# Designing a minibinder against an Alteromonas HPr domain-containing protein

A methionine flanked by arginines and aromatic side chains marks the site considered here, on an HPr domain-containing protein from Alteromonas. The binder, 84 residues long, faces it with its second and third helices. All structures and outcomes come from computational prediction, and real binding may differ.

Target sequence: MIEYCKMPALLIEPLRRNILAKTPRIHMRNAYQLQYIAKSANLNLSLKNTRTERNANLTDVFELMLLGVRPNDMLELKVHIDDGQEHSKPVDDVIADVEQVLMTP

Starting binder: SEEEREVERLLRRFERRYRELAELIGNEDEQFQRRVANARKAFNLLRRRYRRGSLSARDAIILLRFMIEDMRSLAEEFERKKRQ

The predicted pose of the binder on its target:
């Protein structure tokens, strides 16, 4: 085995999920919903719009609105693992909640 | 600059449209009241970030236009609900 611990770096990479957007755009209401989901779960979540190359932390409603989302944009959700944090909700359930907001027309 | 003048114009427009929205909705529907309060909170944060230089004039213009449209949409939603 290589003396560096390559496995730890791979194991700490953010969890990633691709989401096909169906919302006409991110407006204040759904940006607020996304913020609530992230804060309620106590998770560090970010979105990237692969078309516009913009990134947003889910707790920042302005970054979310500035993503430039259009219907059928491919968004990349990242869950940034913080080993010192307790999660109030399973990560998969949080991802599903985010998906439901972004996939609602 | 032209962008800075546009930001100032949109800040004034937001204030005007916000006052109209707050008067229209009033105090009788808690869900709508919270959404009006959230619009004010977002505006105050936007203005603070812009004044501090942590939000560019270009991004402020984009956001203000979105937020003004969101207030218009909210007013339309409220009026539809009251007619039902």
């Amino acid at each position: 085995m290589i003396e560096y611990c390559k496995m730890p770096a791979l194991l700490i990479e953010p969890l990633r999920r691709n989401i096909l957007a169906k919302t006409p755009r991110i407006h204040m209401r759904n940006a607020y919903q996304l913020q609530y989901i992230a804060k309620s779960a106590n998770l560090n979540l970010s979105l990237k719009n692969t078309r516009t190359e913009r990134n947003a932390n889910l707790t920042d409603v302005f970054e979310l609105m500035l993503l430039g989302v259009r219907p059928n944009d491919m968004l990349e959700l990242k869950v940034h693992i913080d080993d010192g944090q307790e999660h109030s909700k399973p990560v998969d359930d949080v991802i599903a909640d985010v998906e439901q907001v972004l996939m609602t027309p | 600059s032209e962008e800075e003048r546009e930001v100032e114009r949109l800040l004034r427009r937001f204030e005007r449209r916000y006052r109209e929205l707050a008067e229209l909705i009033g105090n009788e529907d808690e869900q709508f009241q919270r959404r009006v309060a959230n619009a004010r909170k977002a505006f105050n944060l936007l203005r603070r970030r812009y004044r501090r230089g942590s939000l560019s004039a270009r991004d402020a213009i984009i956001l203000l236009r979105f937020m003004i449209e969101d207030m218009r949409s909210l007013a339309e939603e409220f009026e539809r609900k009251k007619r039902q």

Mutations always refer to the binder. Each variant is made from, and compared with, the best design so far, called the working design.

## 1. L74Y

Q: What does L74Y, in helix 3, do?

A: It gives a better predicted binder and is carried forward. L74 has no steady target contact, whereas the tyrosine packs against the target's M28. The larger ring plausibly covers nonpolar surface that leucine misses. The gain comes even though binder D59 loses its salt bridge to target R54.

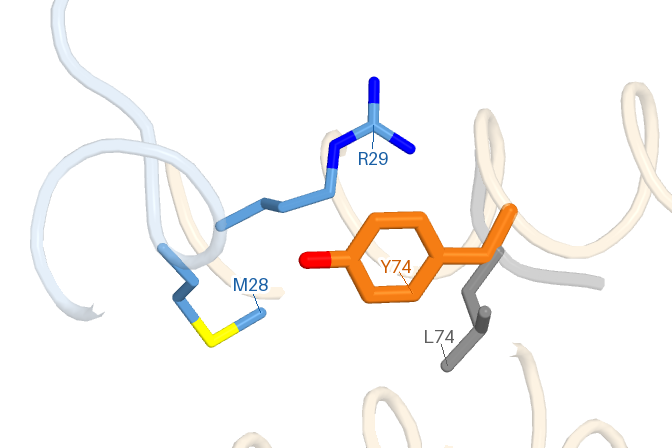
L74Y beside target M28 and R29, with the old side chain gray, the new one orange and target residues blue. Here and below, any dashes link polar atoms that lie close in one sampled model; the text follows the consensus of the predictions, so the two can differ.

## 2. R49M

Q: How does R49M, in helix 2, fare?

A: It is predicted to be strongly deleterious. R49 forms a salt bridge with target D60 and lies against target F62, but the variant cannot be placed reliably on the target. Losing the charge pair may matter in this background, though without a pose the cause stays uncertain.

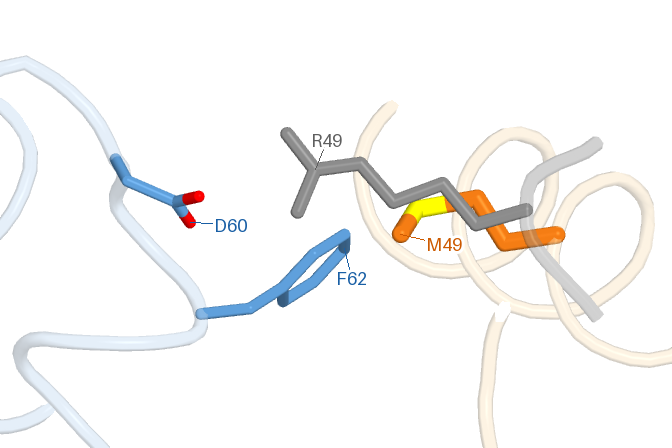
R49M with target D60 and F62.

## 3. L21F/R35D/D59N

Q: What follows from L21F/R35D/D59N, one mutation in each helix?

A: The variant is a better predicted binder and becomes the working design. R35 holds a positive charge close to target R29, while D35 forms a salt bridge with it. Position 21 has no steady target contact either way, and N59 still packs on target L66. Binder Y74 moves its packing from target M28 to H27, also hydrogen bonding to that histidine. Turning repulsion into attraction is the likeliest explanation, but no variant isolates it.

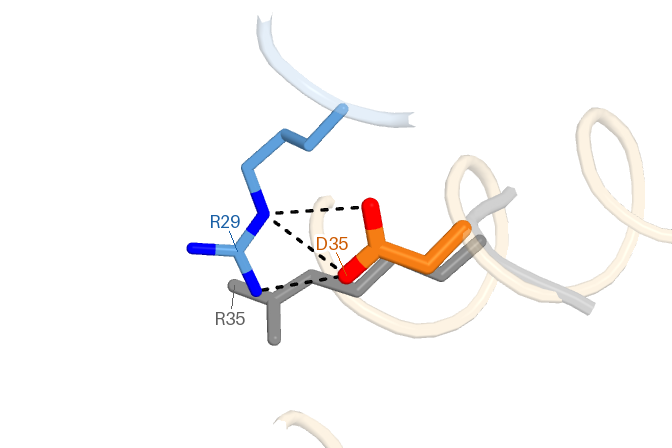
R35D with target R29.

## 4. L45T/L46M/E77R

Q: What about L45T/L46M in helix 2, with E77R in helix 3?

A: The combination is predicted to be neutral, so the working design stays. T45 and M46 rest on target F62, as the leucines do. R77 replaces a salt bridge to target R29 with a nearby like charge. Either that costs little or the other changes offset it.

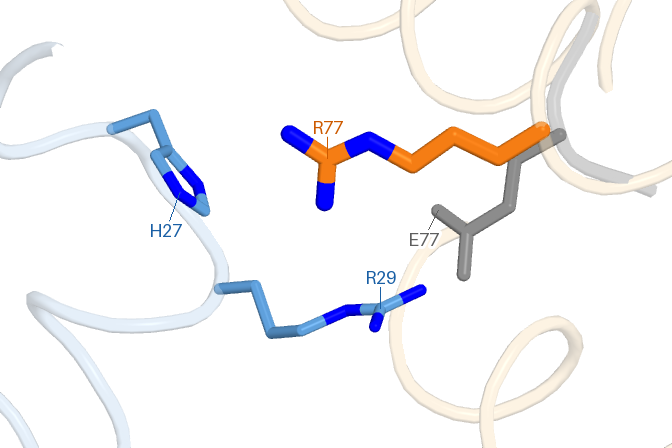
E77R with target H27 and R29.

## 5. E77K

Q: And E77K alone?

A: Predicted binding is about the same. The lysine gives up the salt bridge to target R29 and finds no steady partner, suggesting that this bridge contributes little.

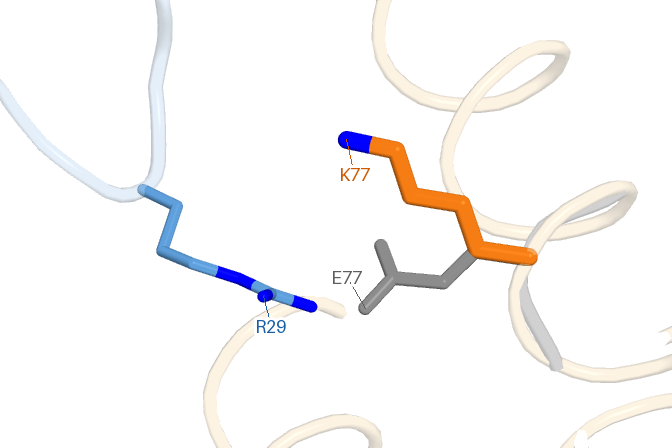
E77K with target R29.

## 6. A39L/L46I/E77W

Q: What happens with A39L/L46I in helix 2, plus E77W?

A: This is a much poorer predicted binder. L39 still touches target M28 and I46 target F62, while W77 loses the bridge to target R29. Binder Q31 also leaves R29, K41 leaves target Y32, and A42's backbone loses its hydrogen bond to Y32. Leucine at 39 may crowd helix 2 out of position, but the three mutations cannot be separated.

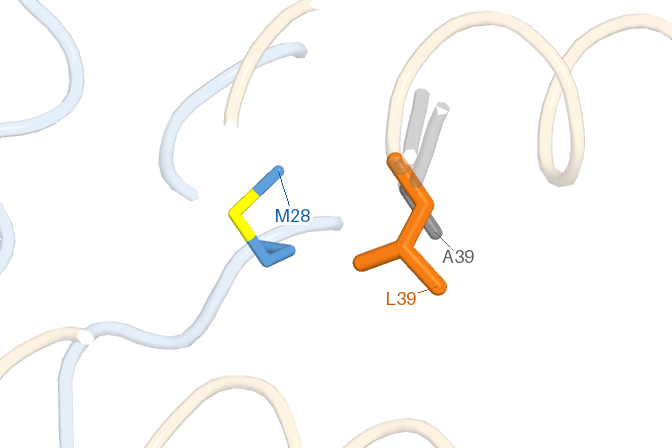
A39L with target M28.

## 7. A39S

Q: How does A39S, in helix 2, compare?

A: It is predicted to be neutral. Serine sits against target M28 just as alanine does, so a small polar side chain appears to fit here too.

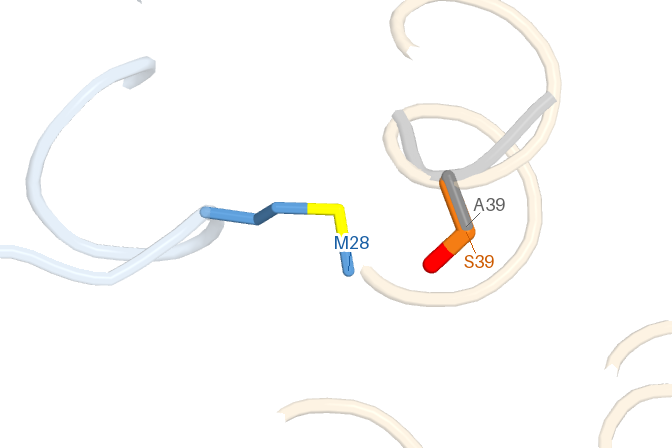
A39S with target M28.

## 8. M71L

Q: What is the effect of M71L, in helix 3?

A: Predicted binding hardly changes. Methionine only grazes target M28 and leucine packs against it, yet the fuller contact brings no clear benefit.

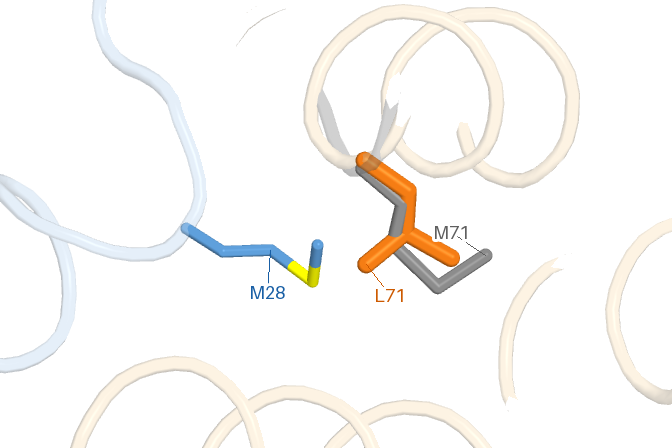
M71L with target M28.

## 9. F66Y

Q: What comes of F66Y, in helix 3?

A: The mutation is predicted to be neutral. Both rings lie against target R25, and the added hydroxyl picks up no hydrogen bond to the target.

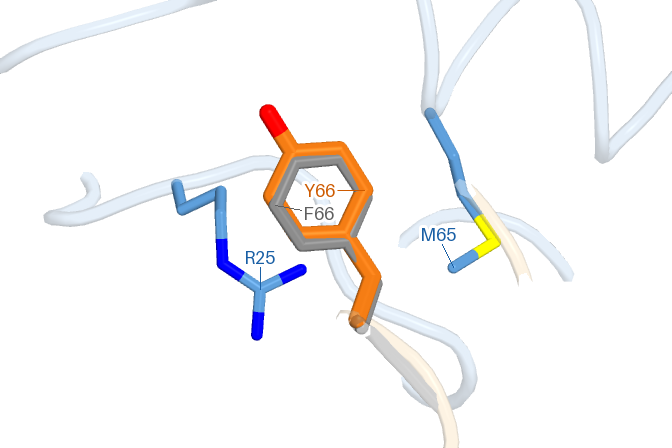
F66Y with target R25 and M65.

## 10. L45E/R49M/F66L

Q: What does L45E/R49M in helix 2 do alongside F66L?

A: The variant is neither a better nor a poorer predicted binder. E45 and M49 both pack on target F62, but the salt bridge to target D60 is gone. Binder L66 only brushes target R25 and M65, while binder M67 gains contact with M65.

R49M is strongly deleterious in variant 2's prediction, so its effect seems to depend on context. The mutations from variant 3 or its two companions here may compensate, though the contacts do not show how.

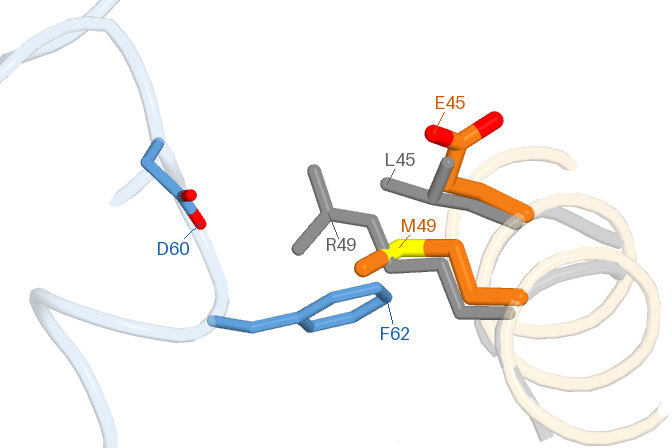
R49M and L45E with target D60 and F62.

## 11. A42F

Q: How does A42F, in helix 2, turn out?

A: It is predicted to be neutral. Alanine touches target Y32 and hydrogen bonds to it through the backbone. Phenylalanine lacks that bond but reaches target M28, A31, Y32, V61 and M65. Meanwhile binder Q31 and K41 lose their contacts, so gains and losses may cancel.

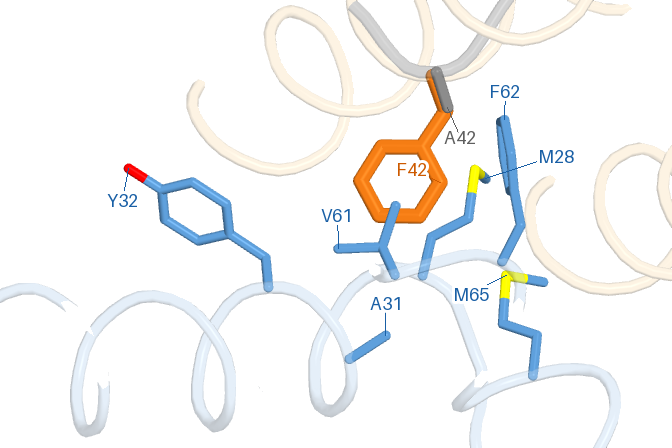
A42F with target M28, A31, Y32, V61, F62 and M65.

## 12. N38D

Q: What does N38D, also in helix 2, change?

A: It leaves predicted binding about level. The two side chains have nearly the same shape and both rest on target Y32, where the charge seems to matter little.

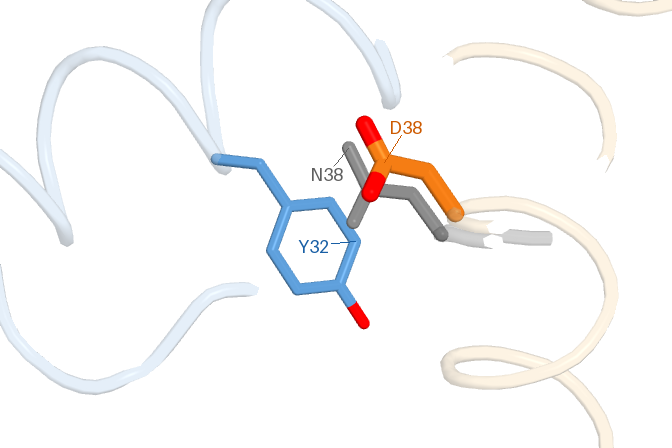
N38D with target Y32.

## 13. D35E/L63H/D70L

Q: What results from D35E in helix 2, with L63H/D70L in helix 3?

A: The set is predicted to be strongly deleterious, and no trustworthy pose emerges. In the working design, D35 pairs with target R29 and L63 nestles among target F62, M65 and L66. D70 pairs with target R25, packs on H27 and M28, and hydrogen bonds to M28's backbone. A polar histidine in a hydrophobic patch and a leucine unable to make polar bonds are both plausible causes, but neither is isolated.

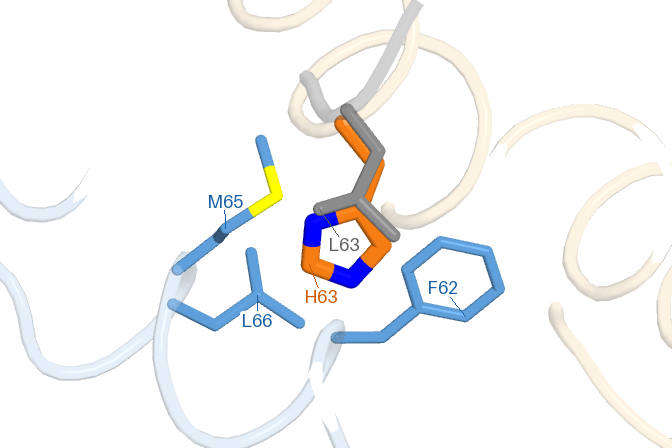
L63H, laid onto the working design's pose, with target F62, M65 and L66.

## 14. M71S

Q: Where does M71S, in helix 3, leave the design?

A: It is an equivalent predicted binder. Serine, like methionine, scarcely reaches target M28, while binder F14 and M67 pick up contacts without a net gain. Position 71 appears permissive.

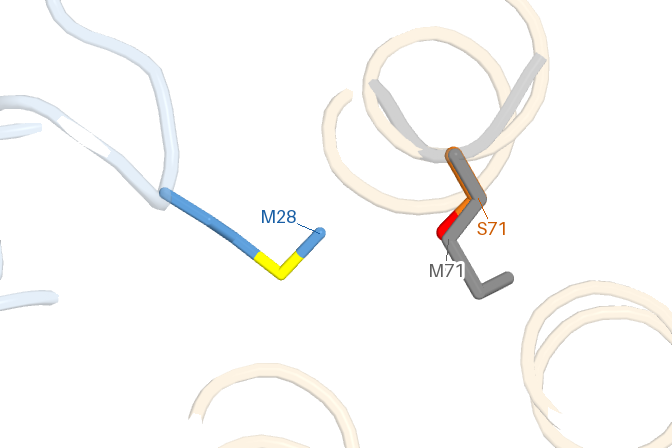
M71S with target M28.

## 15. S54R/M71L/E79L

Q: What about S54R in a loop, with M71L/E79L in helix 3?

A: Together they are predicted to be neutral. Positions 54 and 79 have no steady target contact before or after, and L71 again packs on target M28 with no evident advantage.

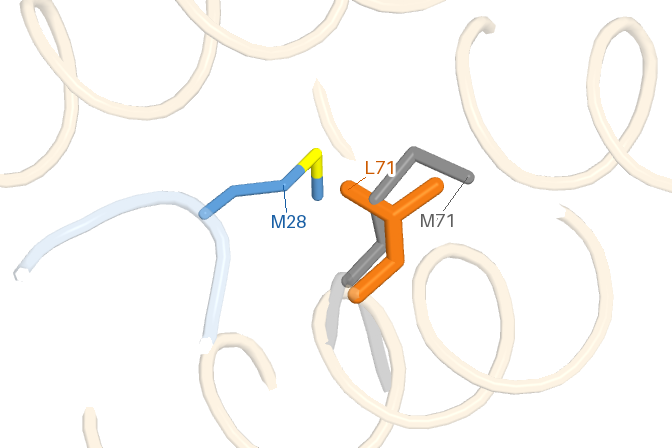
M71L with target M28.

## 16. D70R

Q: What does D70R, in helix 3, do alone?

A: It makes a poorer predicted binder. Arginine keeps contact with target H27 but loses the salt bridge to R25 and both the packing and the backbone hydrogen bond at M28. Binder F66 gains contacts, while A39 and I62 lose theirs. A short acid probably suits this spot because it can both pair with R25 and accept a backbone hydrogen bond.

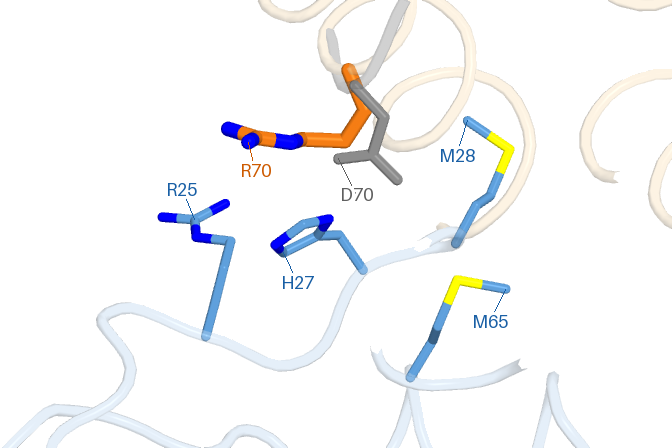
D70R with target R25, H27, M28 and M65.

## 17. L63F/F66V/D70N

Q: How does L63F/F66V/D70N, all in helix 3, fare?

A: It is predicted to be deleterious. N70 keeps the hydrogen bond to target M28's backbone but cannot form the salt bridge to R25. F63 loses target M65, and V66 trades R25 for M65. Binder N59 and I62 also come away from target L66. The missing charge fits variant 16, although disturbed packing could equally contribute.

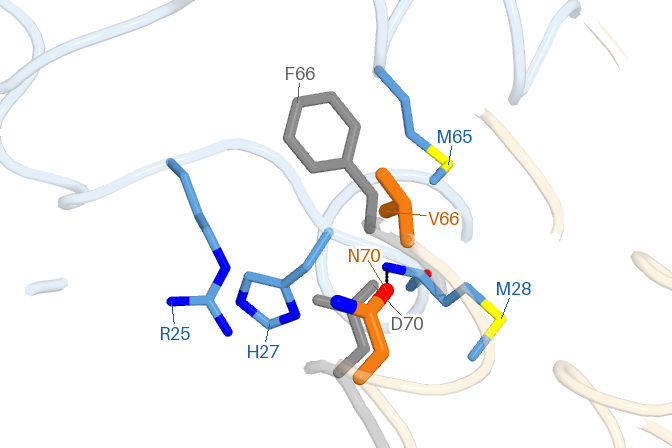
D70N and F66V with target R25, H27, M28 and M65.

## 18. A42L

Q: What happens with A42L, in helix 2?

A: The predicted effect is neutral. Leucine touches target M28, Y32, V61 and F62 but lacks alanine's backbone hydrogen bond to Y32. As with phenylalanine, more contact does not make a better predicted binder.

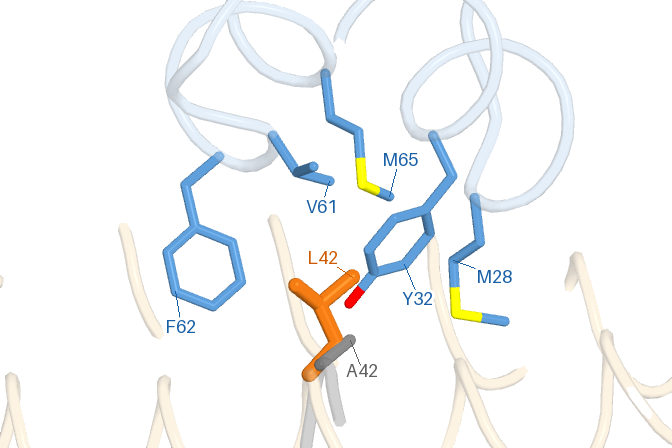
A42L with target M28, Y32, V61, F62 and M65.

## What this target wants

The best design overall is variant 3, carrying L21F/R35D/D59N/L74Y. It is a far better predicted binder than the start, with a confidently modelled interface.

Final binder: SEEEREVERLLRRFERRYREFAELIGNEDEQFQRDVANARKAFNLLRRRYRRGSLSARNAIILLRFMIEDMRSYAEEFERKKRQ

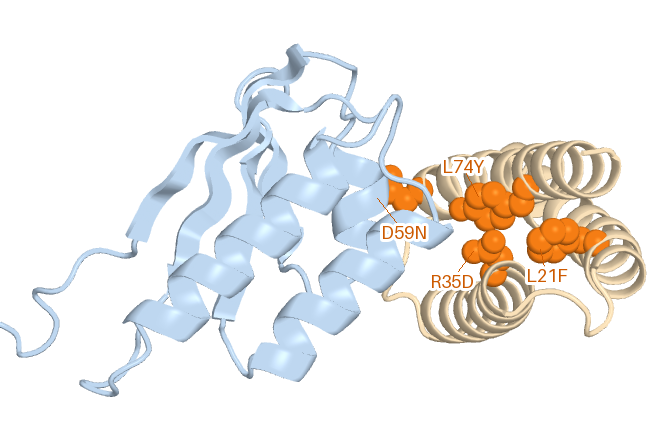
The final complex, with the target pale blue, the binder pale orange and the side chains that differ from the start as orange spheres.

The predictions favor acids facing the target's arginines: binder D70 for R25 and, less directly tested, D35 for R29. They also favor tyrosine at 74, which in the final design hydrogen bonds to target H27 and the backbone of M28 and R29.

Nonpolar packing carries much of the rest. Binder L63 meets target F62, M65 and L66, supported by L45, L46 and I62, while binder A39 and M67 lie against target M28. Keeping leucine at 63 and a small residue at 39 is the cautious choice, although the evidence against alternatives comes from combined mutations. Binder R49 is worth keeping opposite target D60, even though one background tolerates its loss.

Positions 38, 42, 45, 66, 71 and 77 accept some substitutions without predicted gain, so extra contact alone is not enough. The predictions argue against removing or reversing the charge at 70 and, more tentatively, against a positive charge at 35, bulk at 39 or a polar side chain at 63.